Side-chain substitutions in a nanobody against a HicB antitoxin

The target is a type II toxin-antitoxin system HicB family antitoxin from Parahaliea: MIKMMEVNGFRATVDYDPDIEMFRGEFVGLNGGADFFSDSVKGLKREAERSLKEFIAVCEERGLPVKKDYSGRFNVRVDPQLHEEAVQVARAAGISLNKLVEKALEHELKDSA

The starting nanobody is: QVQLQESGGGLVQAGGSLRLSCAASERTLGIYAMGWFRQGPGKEREFAAAIYWLNDVRYYADSVKGRFTISRDNDKNTVYLQMNSLKPDDTAVYYCAARGFLSGGKFNEPSSYGYWGQGTQVTVSS

In silico complex, binder last:
């Protein structure tokens, strides 16, 4: 099960890696990667802060933004039958297809948290 | 621009040891992992070992665990691979690789590494 943590306004996923017997964290939404590792839950926050600081320093040195920019627009490809069903459901519910997809994503992300 | 140079390869008898070195040509600011991949005769390039730069977390392929040790010297921008109890199956060209903070992906994937050395041959005879 993947868990989420927040560090200085940035979110990271955390999972246990049995090959190295350590927890491994990955930041979400960075303009790159700043993975971190710890053998304890207490150490995860410290190592996350350390890795994030290094990532930010690299971004500053190279004049790059730290976070990815998400417009809220993206393209997907789904099974044609699923697409048809989504259109029908949205119309029956009196909402746009965009709104239906947004609601579906919110439900999926809430269940995965 | 980072350039990687391997050294320390050669011919050794089974059961023997070798130490590979990989020197980076410039400061490793922005590099957060370095590692070794190998390609045996007629095989695809495979992961051997990697080290995470900030706190020395080490990652090994199952085939080399207990026999290989990866280490680093930050002052010299150098990564080492100590290879003990060598077997004929360890015969391969060994490539040093480095990965920066601006790359994504897993430590054991070649596509996650943006910088590569030219390779050094290791041959283990029976």
């Amino acid at each position: 099960m993947i868990k989420m943590m927040e560090v200085n306004g940035f979110r990271a996923t955390v999972d246990y890696d049995p090959d190295i017997e350590m927890f491994r964290g990955e930041f979400v939404g960075l303009n790159g990667g700043a993975d971190f590792f710890s053998d304890s839950v207490k150490g995860l926050k410290r190592e996350a802060e350390r890795s994030l600081k290094e990532f930010i320093a690299v971004c500053e040195e190279r004049g790059l933004p730290v976070k990815k920019d998400y417009s809220g627009r993206f393209n997907v490809r789904v099974d044609p039958q699923l697409h048809e069903e989504a259109v029908q459901v949205a119309r029956a519910a009196g909402i746009s297809l965009n709104k239906l997809v947004e609601k579906a994503l919110e439900h999926e992300l809430k269940d995965s948290a | 621009q980072v350039q990687l140079q391997e050294s320390g390869g050669g011919l050794v008898q089974a059961g023997g040891s070798l130490r590979l070195s990989c020197a980076a040509s410039e400061r490793t600011l922005g590099i957060y992992a370095m590692g070794w991949f190998r390609q045996g005769p007629g095989k695809e390039r495979e992961f051997a070992a990697a080290i995470y730069w900030l706190n020395d977390v080490r990652y090994y392929a199952d085939s080399v665990k207990g026999r290989f040790t990866i280490s680093r010297d930050n002052d010299k921008n150098t990564v080492y691979l100590q290879m003990n109890s060598l077997k004929p199956d360890d015969t391969a060209v060994y490539y040093c690789a480095a990965r920066g903070f601006l790359s994504g992906g897993k430590f054991n994937e070649p596509s996650s590494y943006g910088y590569w050395g030219q390779g050094t041959q290791v041959t283990v005879s029976s």

The site spans a target helix, where Phe55 and Val58 lie among charged residues, and strands bearing Asp35 and Phe37, with Gly33 in an adjoining loop. The nanobody's CDR1 loop meets the helix, CDR2 reaches both strands and helix, and CDR3 pairs with the backbone of target Gly33. Numbering is sequential along each chain.

Structures and binding effects are computed rather than measured, so they may be mistaken. Each mutant is built on and compared with the template, the best design so far.

1. Phenylalanine in place of Tyr52, in CDR2, leaves predicted binding unchanged. The ring loses contact with target Asp35 but still rests on target Phe37, suggesting that the hydroxyl is dispensable in this template.

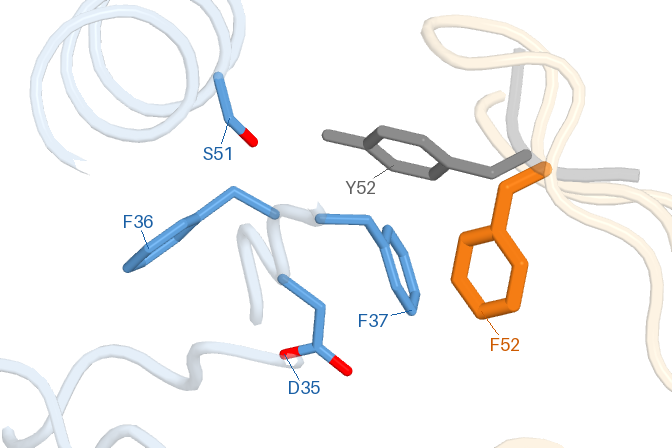
Phenylalanine (orange) in place of Tyr52 (gray), with target Asp35, Phe36, Phe37 and Ser51 (blue). Only one of the repeated predictions is pictured each time, with dashes for its possible hydrogen bonds; the description keeps to bonds found in a majority of the models.

2. Arginine in place of Gly30 (CDR1), with phenylalanine in place of Leu102 (CDR3), scores level with the template. The arginine forms a salt bridge with target Glu54, and the phenylalanine covers more of the helix. Binder Asn55 loses its hydrogen bond to target Glu47, which may offset these gains.

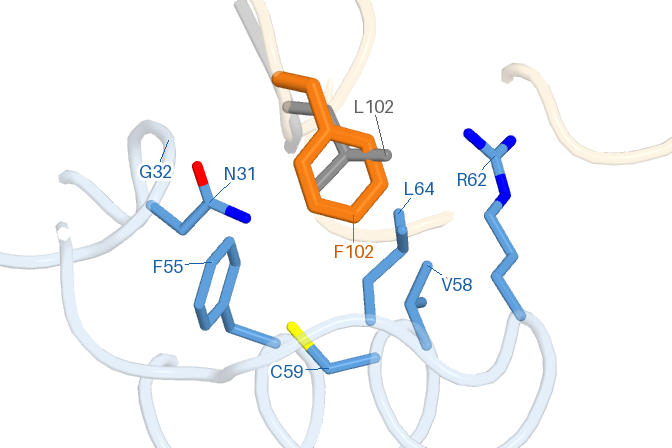
Phenylalanine in place of Leu102, with target Phe55, Val58, Cys59, Arg62 and Leu64.

3. Serine in place of Val57 (CDR2) and threonine in place of Phe107 (CDR3) are predicted to destabilize the complex. The mutant cannot be placed reliably. Val57 lies against target Ile20, Met22 and Phe37 in the template, whereas Phe107 has no consistent partner, so lost hydrophobic packing is a plausible cause.

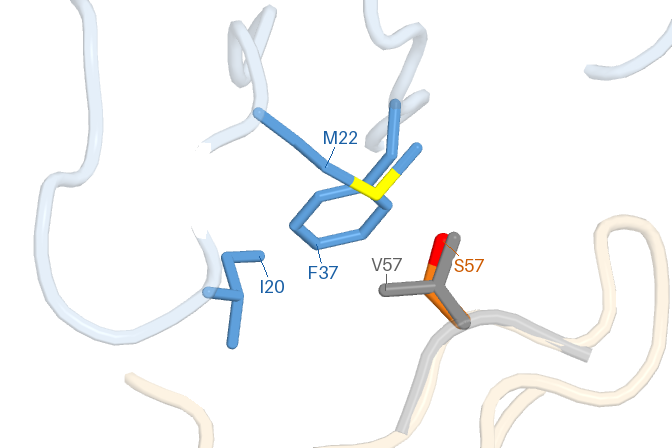
Serine in place of Val57, overlaid on the template's pose, with target Ile20, Met22 and Phe37.

4. With asparagine in place of Ser103, in CDR3, predicted binding is unchanged. A glancing contact with target Gly33 becomes a hydrogen bond between backbones, while binder Leu54 loses its contact with target Glu54.

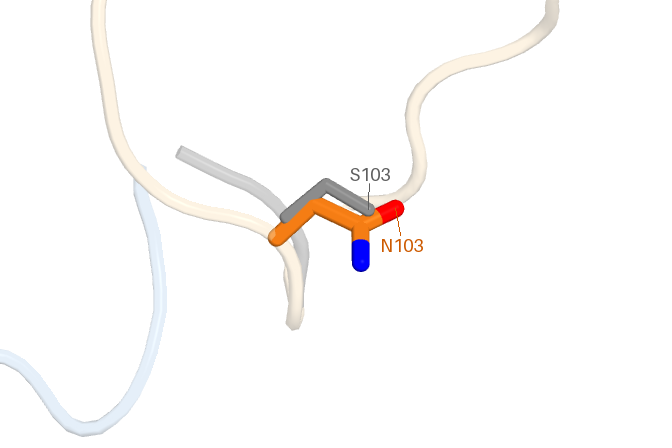
Asparagine in place of Ser103, with no target residue near enough to show.

5. Arginine in place of Leu54, in CDR2, scores about the same as the template. It forms salt bridges with target Glu47 and Glu54 but gives up a backbone hydrogen bond to target Arg50. Exposed charge pairs often yield little, since both partners must shed water.

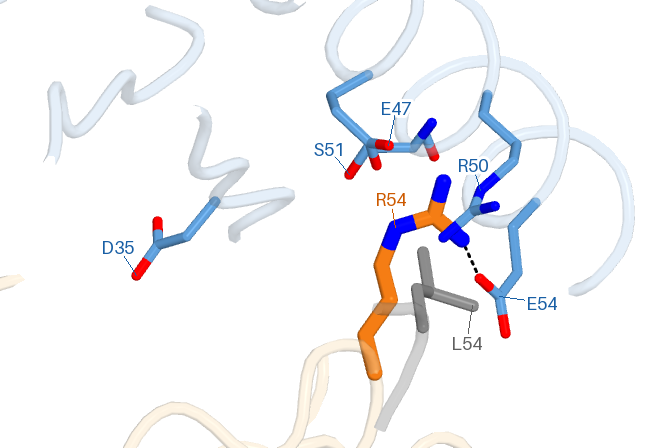
Arginine in place of Leu54, with target Glu47, Arg50, Ser51 and Glu54.

6. Glutamine in place of Leu102 and glutamate in place of Phe107, both in CDR3, reduce predicted binding. The mutant's position on the target is uncertain. Polar glutamine probably suits target Phe55 and Leu64 less well than leucine does, though the glutamate may contribute.

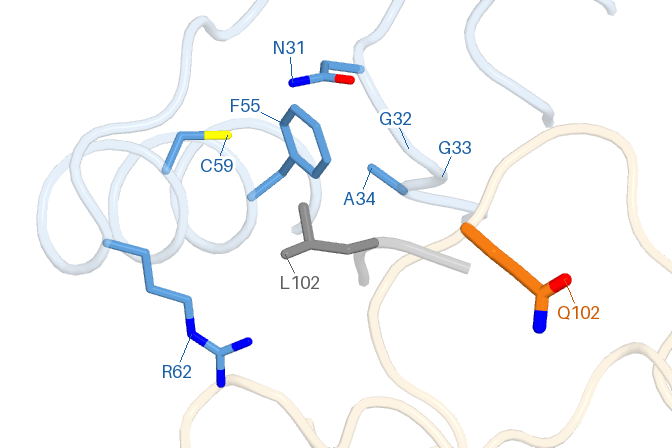
Glutamine in place of Leu102, overlaid on the template's pose, with target Phe55, Cys59 and Arg62.

7. The mutant with tryptophan in place of Gly30 and arginine in place of Tyr52 scores below the template. No dependable arrangement emerges. Either added bulk beside target Val58 or loss of the ring against target Phe37 could be responsible.

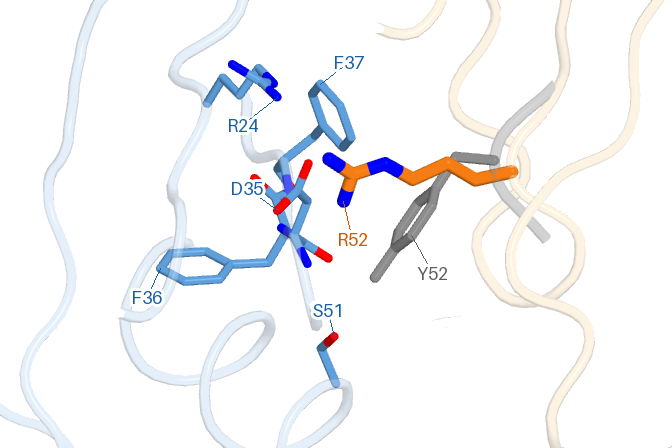
Arginine in place of Tyr52, overlaid on the template's pose, with target Arg24, Asp35 and Phe37.

8. Arginine in place of Asn55 (CDR2) and valine in place of Ser103 leave predicted binding unchanged. The arginine turns a hydrogen bond with target Glu47 into a salt bridge, while the valine only skims the target loop. Binder Tyr52 and Arg99 gain polar contacts with target Asp35, but binder Leu54 slips off target Glu54.

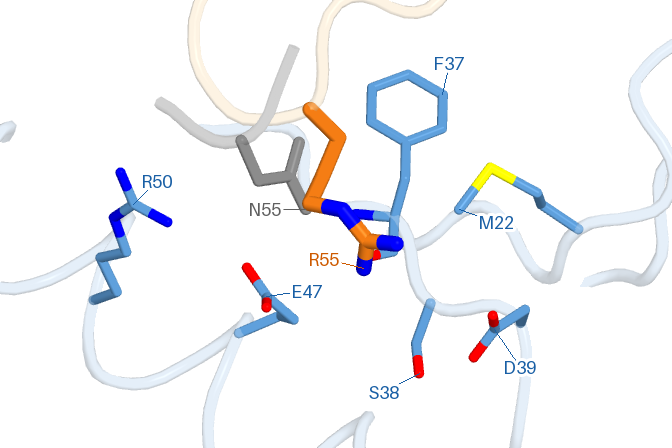
Arginine in place of Asn55, with target Phe37, Glu47 and Arg50.

9. Glutamine in place of both Tyr52 and Leu54 is predicted to destabilize the complex. The binding geometry is unresolved. Flexible amides may be poor replacements for the ring on target Phe37 and the leucine against the helix.

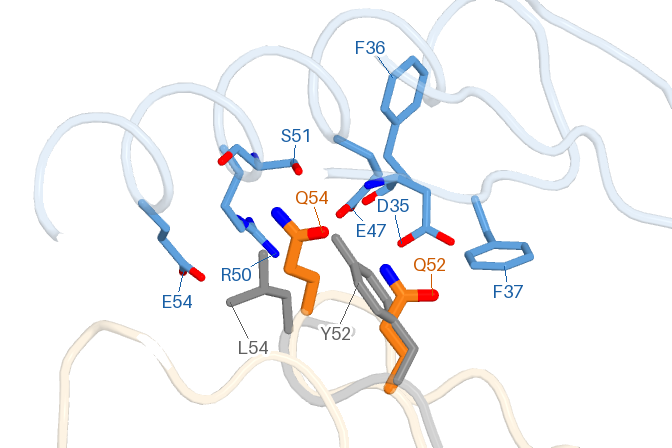
Glutamines in place of Tyr52 and Leu54, with target Asp35, Phe37, Arg50, Ser51 and Glu54.

10. Phenylalanine in place of Leu29 and glutamine in place of Tyr32, both in CDR1, improve predicted binding, and this mutant becomes the template. Where leucine meets only target Glu61, the ring also covers target Ala57 and Val58. Glutamine turns a marginal contact with target Gly33 into a hydrogen bond to its backbone. Binder Tyr52 and Tyr59 gain hydrogen bonds to target Asp35 and Arg24, respectively, while binder Asn55 loses its bond to target Glu47. Either substitution, or both, may supply the benefit.

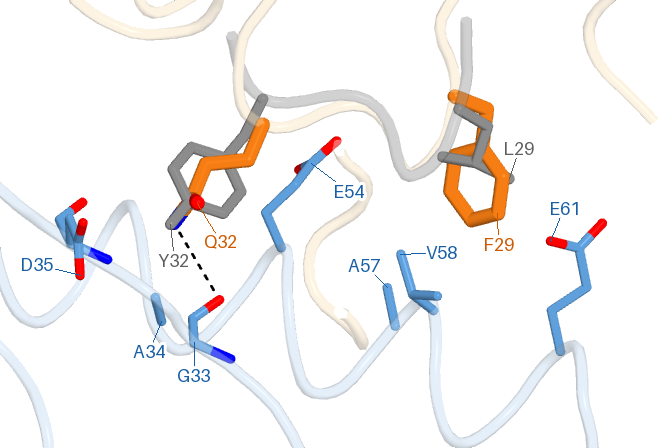
Phenylalanine in place of Leu29 and glutamine in place of Tyr32, with target Gly33, Ala57, Val58 and Glu61.

11. Leucine in place of Phe29, with tryptophan in place of Tyr52, scores below the template. Leucine gives up the ring's packing along the helix, though its backbone bonds to target Arg62. Tryptophan stays on target Phe37 but lacks tyrosine's hydrogen bonds to target Arg24 and Asp35. Both losses may matter.

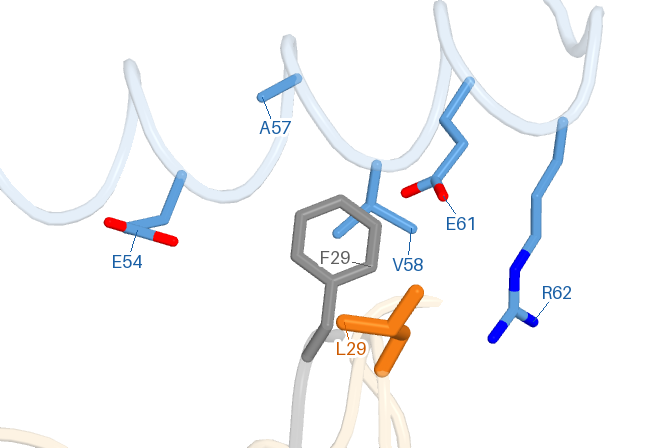
Leucine in place of Phe29, with target Ala57, Val58, Glu61 and Arg62.

12. Tryptophan in place of Phe101, in CDR3, is predicted to stabilize the complex and is carried forward. It retains the backbone pairing with target Gly33 and the packing against target Ala34, Glu54 and Phe55, and also reaches target Ser51 and Val58. The larger ring appears to fill this space more completely. Binder Gln32 adds a hydrogen bond to the backbone of target Asp35.

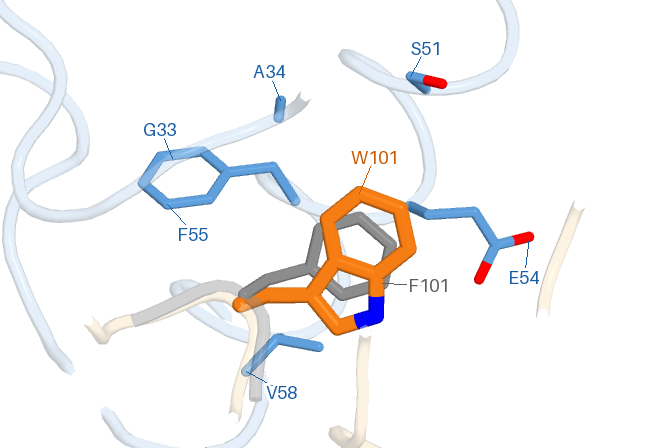
Tryptophan in place of Phe101, with target Gly33, Ala34, Ser51, Glu54, Phe55 and Val58.

13. Proline in place of Arg58 (CDR2) and threonine in place of Leu102 sharply reduce predicted binding. Threonine merely grazes target Phe55, Val58 and Leu64, where leucine sits snugly. Position 58 hardly meets the target, but proline may distort CDR2, whose Tyr52 loses hydrogen bonds to the side chains of target Arg24 and Asp35.

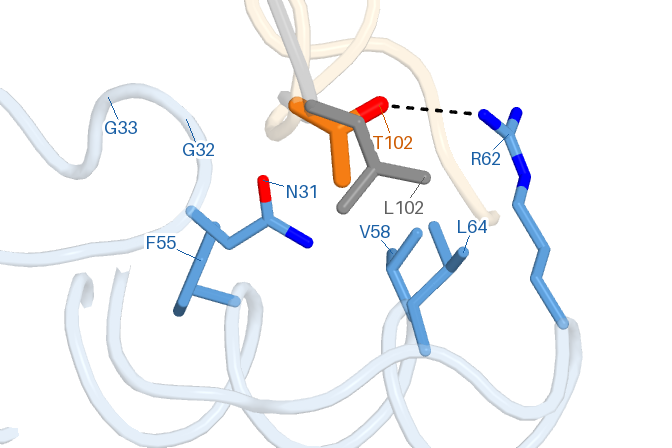
Threonine in place of Leu102, with target Phe55, Val58, Arg62 and Leu64.

14. With threonine in place of Arg58 and serine in place of Gly104 (CDR3), the mutant scores below the template. Neither position makes firm contact before or after, so the effect seems indirect. Despite some new contacts elsewhere, binder Phe29 leaves target Val58 and Glu61, and binder Gln32 loses its bond to target Asp35.

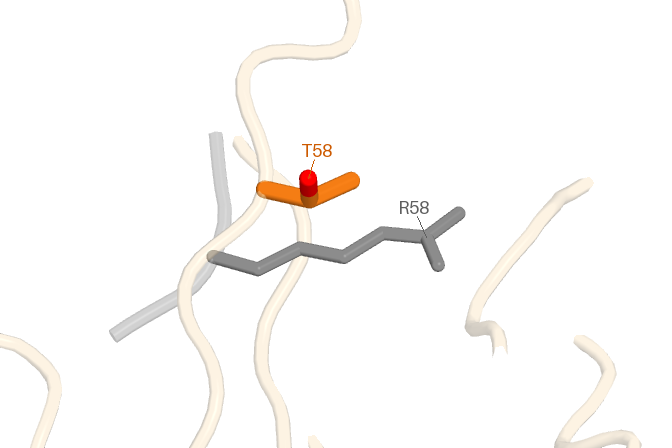
Threonine in place of Arg58, with no target residue near enough to show.

15. Valine in place of Met34 (CDR1) and leucine in place of Gly100 (CDR3) improve predicted binding, and both join the template. Neither position touches the target consistently before or after, so the contacts do not explain the gain.

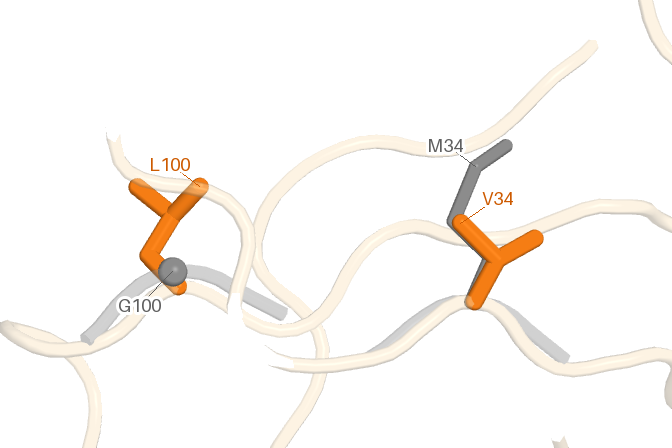
Valine in place of Met34 and leucine in place of Gly100, with no target residue near enough to show.

16. Tryptophan in place of Asn55 and asparagine in place of Trp101 are predicted to destabilize the complex greatly. Position 55, previously peripheral, now lies along target Asp35 to Phe37. Position 101, however, loses its helix packing and its backbone bond to target Gly33, which probably outweighs that gain. Binder Phe29 and Leu54 also lose helix contacts.

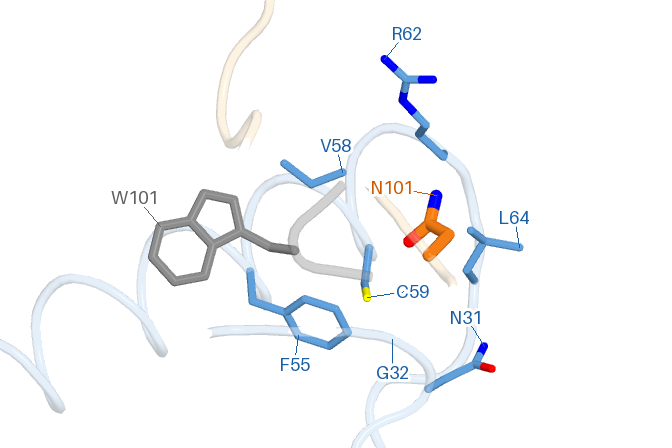
Asparagine in place of Trp101, with the template overlaid on the mutant's pose, beside target Asn31, Gly32, Phe55 and Leu64.

17. Glutamate in place of Gly30 scores above the template and is kept. Glycine only brushes target Val58, whereas glutamate forms a salt bridge with target Arg62. Binder Arg27 lies near that same arginine, so the acid may also ease repulsion between them.

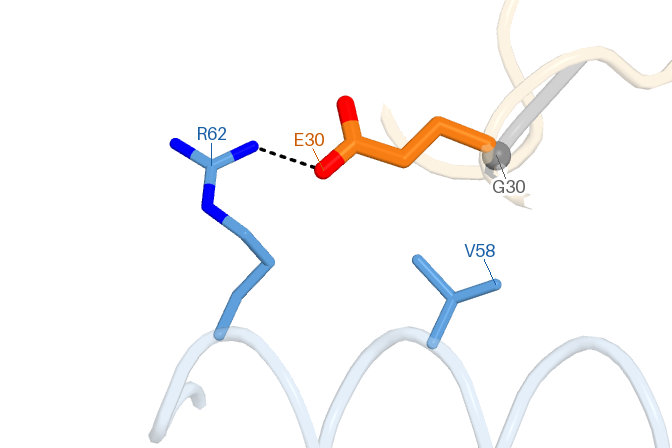
Glutamate in place of Gly30, with target Val58 and Arg62.

18. Alanine in place of Val57, with arginine in place of Ser103, scores far below the template. Alanine still touches target Phe37 but falls short of target Ile20, and binder Tyr59 loses packing against target Asp17. The arginine, like serine, scarcely reaches target Gly32. Together with mutant 3, this suggests a cost to shrinking Val57, though neither mutant isolates it.

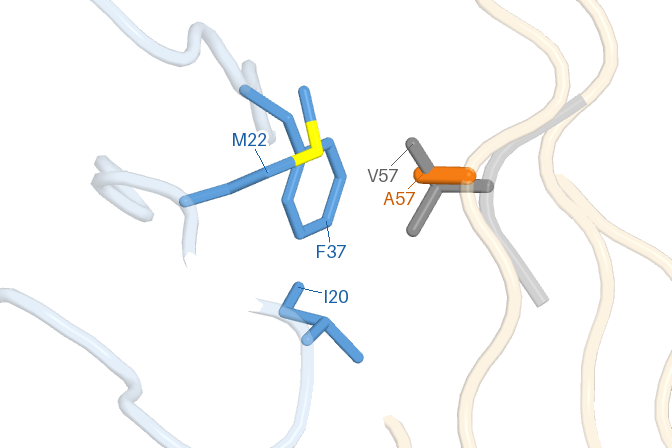
Alanine in place of Val57, with target Ile20, Met22 and Phe37.

The best design is mutant 17, carrying Phe29, Glu30, Gln32, Val34, Leu100 and Trp101. It scores far above the starting nanobody, and its interface is confidently predicted: QVQLQESGGGLVQAGGSLRLSCAASERTFEIQAVGWFRQGPGKEREFAAAIYWLNDVRYYADSVKGRFTISRDNDKNTVYLQMNSLKPDDTAVYYCAARLWLSGGKFNEPSSYGYWGQGTQVTVSS

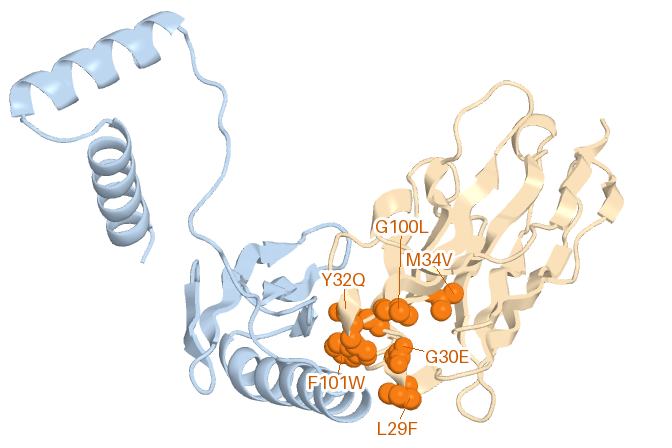
The final complex, with the target pale blue, the nanobody pale orange and the substituted side chains as orange spheres.

The predictions favor a binder that covers the target helix around Phe55 and Val58 with hydrophobic side chains: tryptophan at binder position 101, leucine or phenylalanine at 102, and probably phenylalanine at 29. They also favor glutamate at 30, facing target Arg62, and hydrogen bonds from binder Gln32 and the Trp101 backbone to target Gly33. Of the retained substitutions, only Trp101 and Glu30 show their benefit alone; Val34 and Leu100 help as a pair for unclear reasons.

On the strand side, target Phe37 and Ile20 appear to suit tyrosine or phenylalanine at binder position 52 and valine at 57. Smaller or more polar replacements at 52, 57, 101 and 102 are best avoided, as is replacing binder Arg58, although this evidence comes from double mutants. Arginines paired with target Glu47 or Glu54 bring no predicted gain in the mutants tried.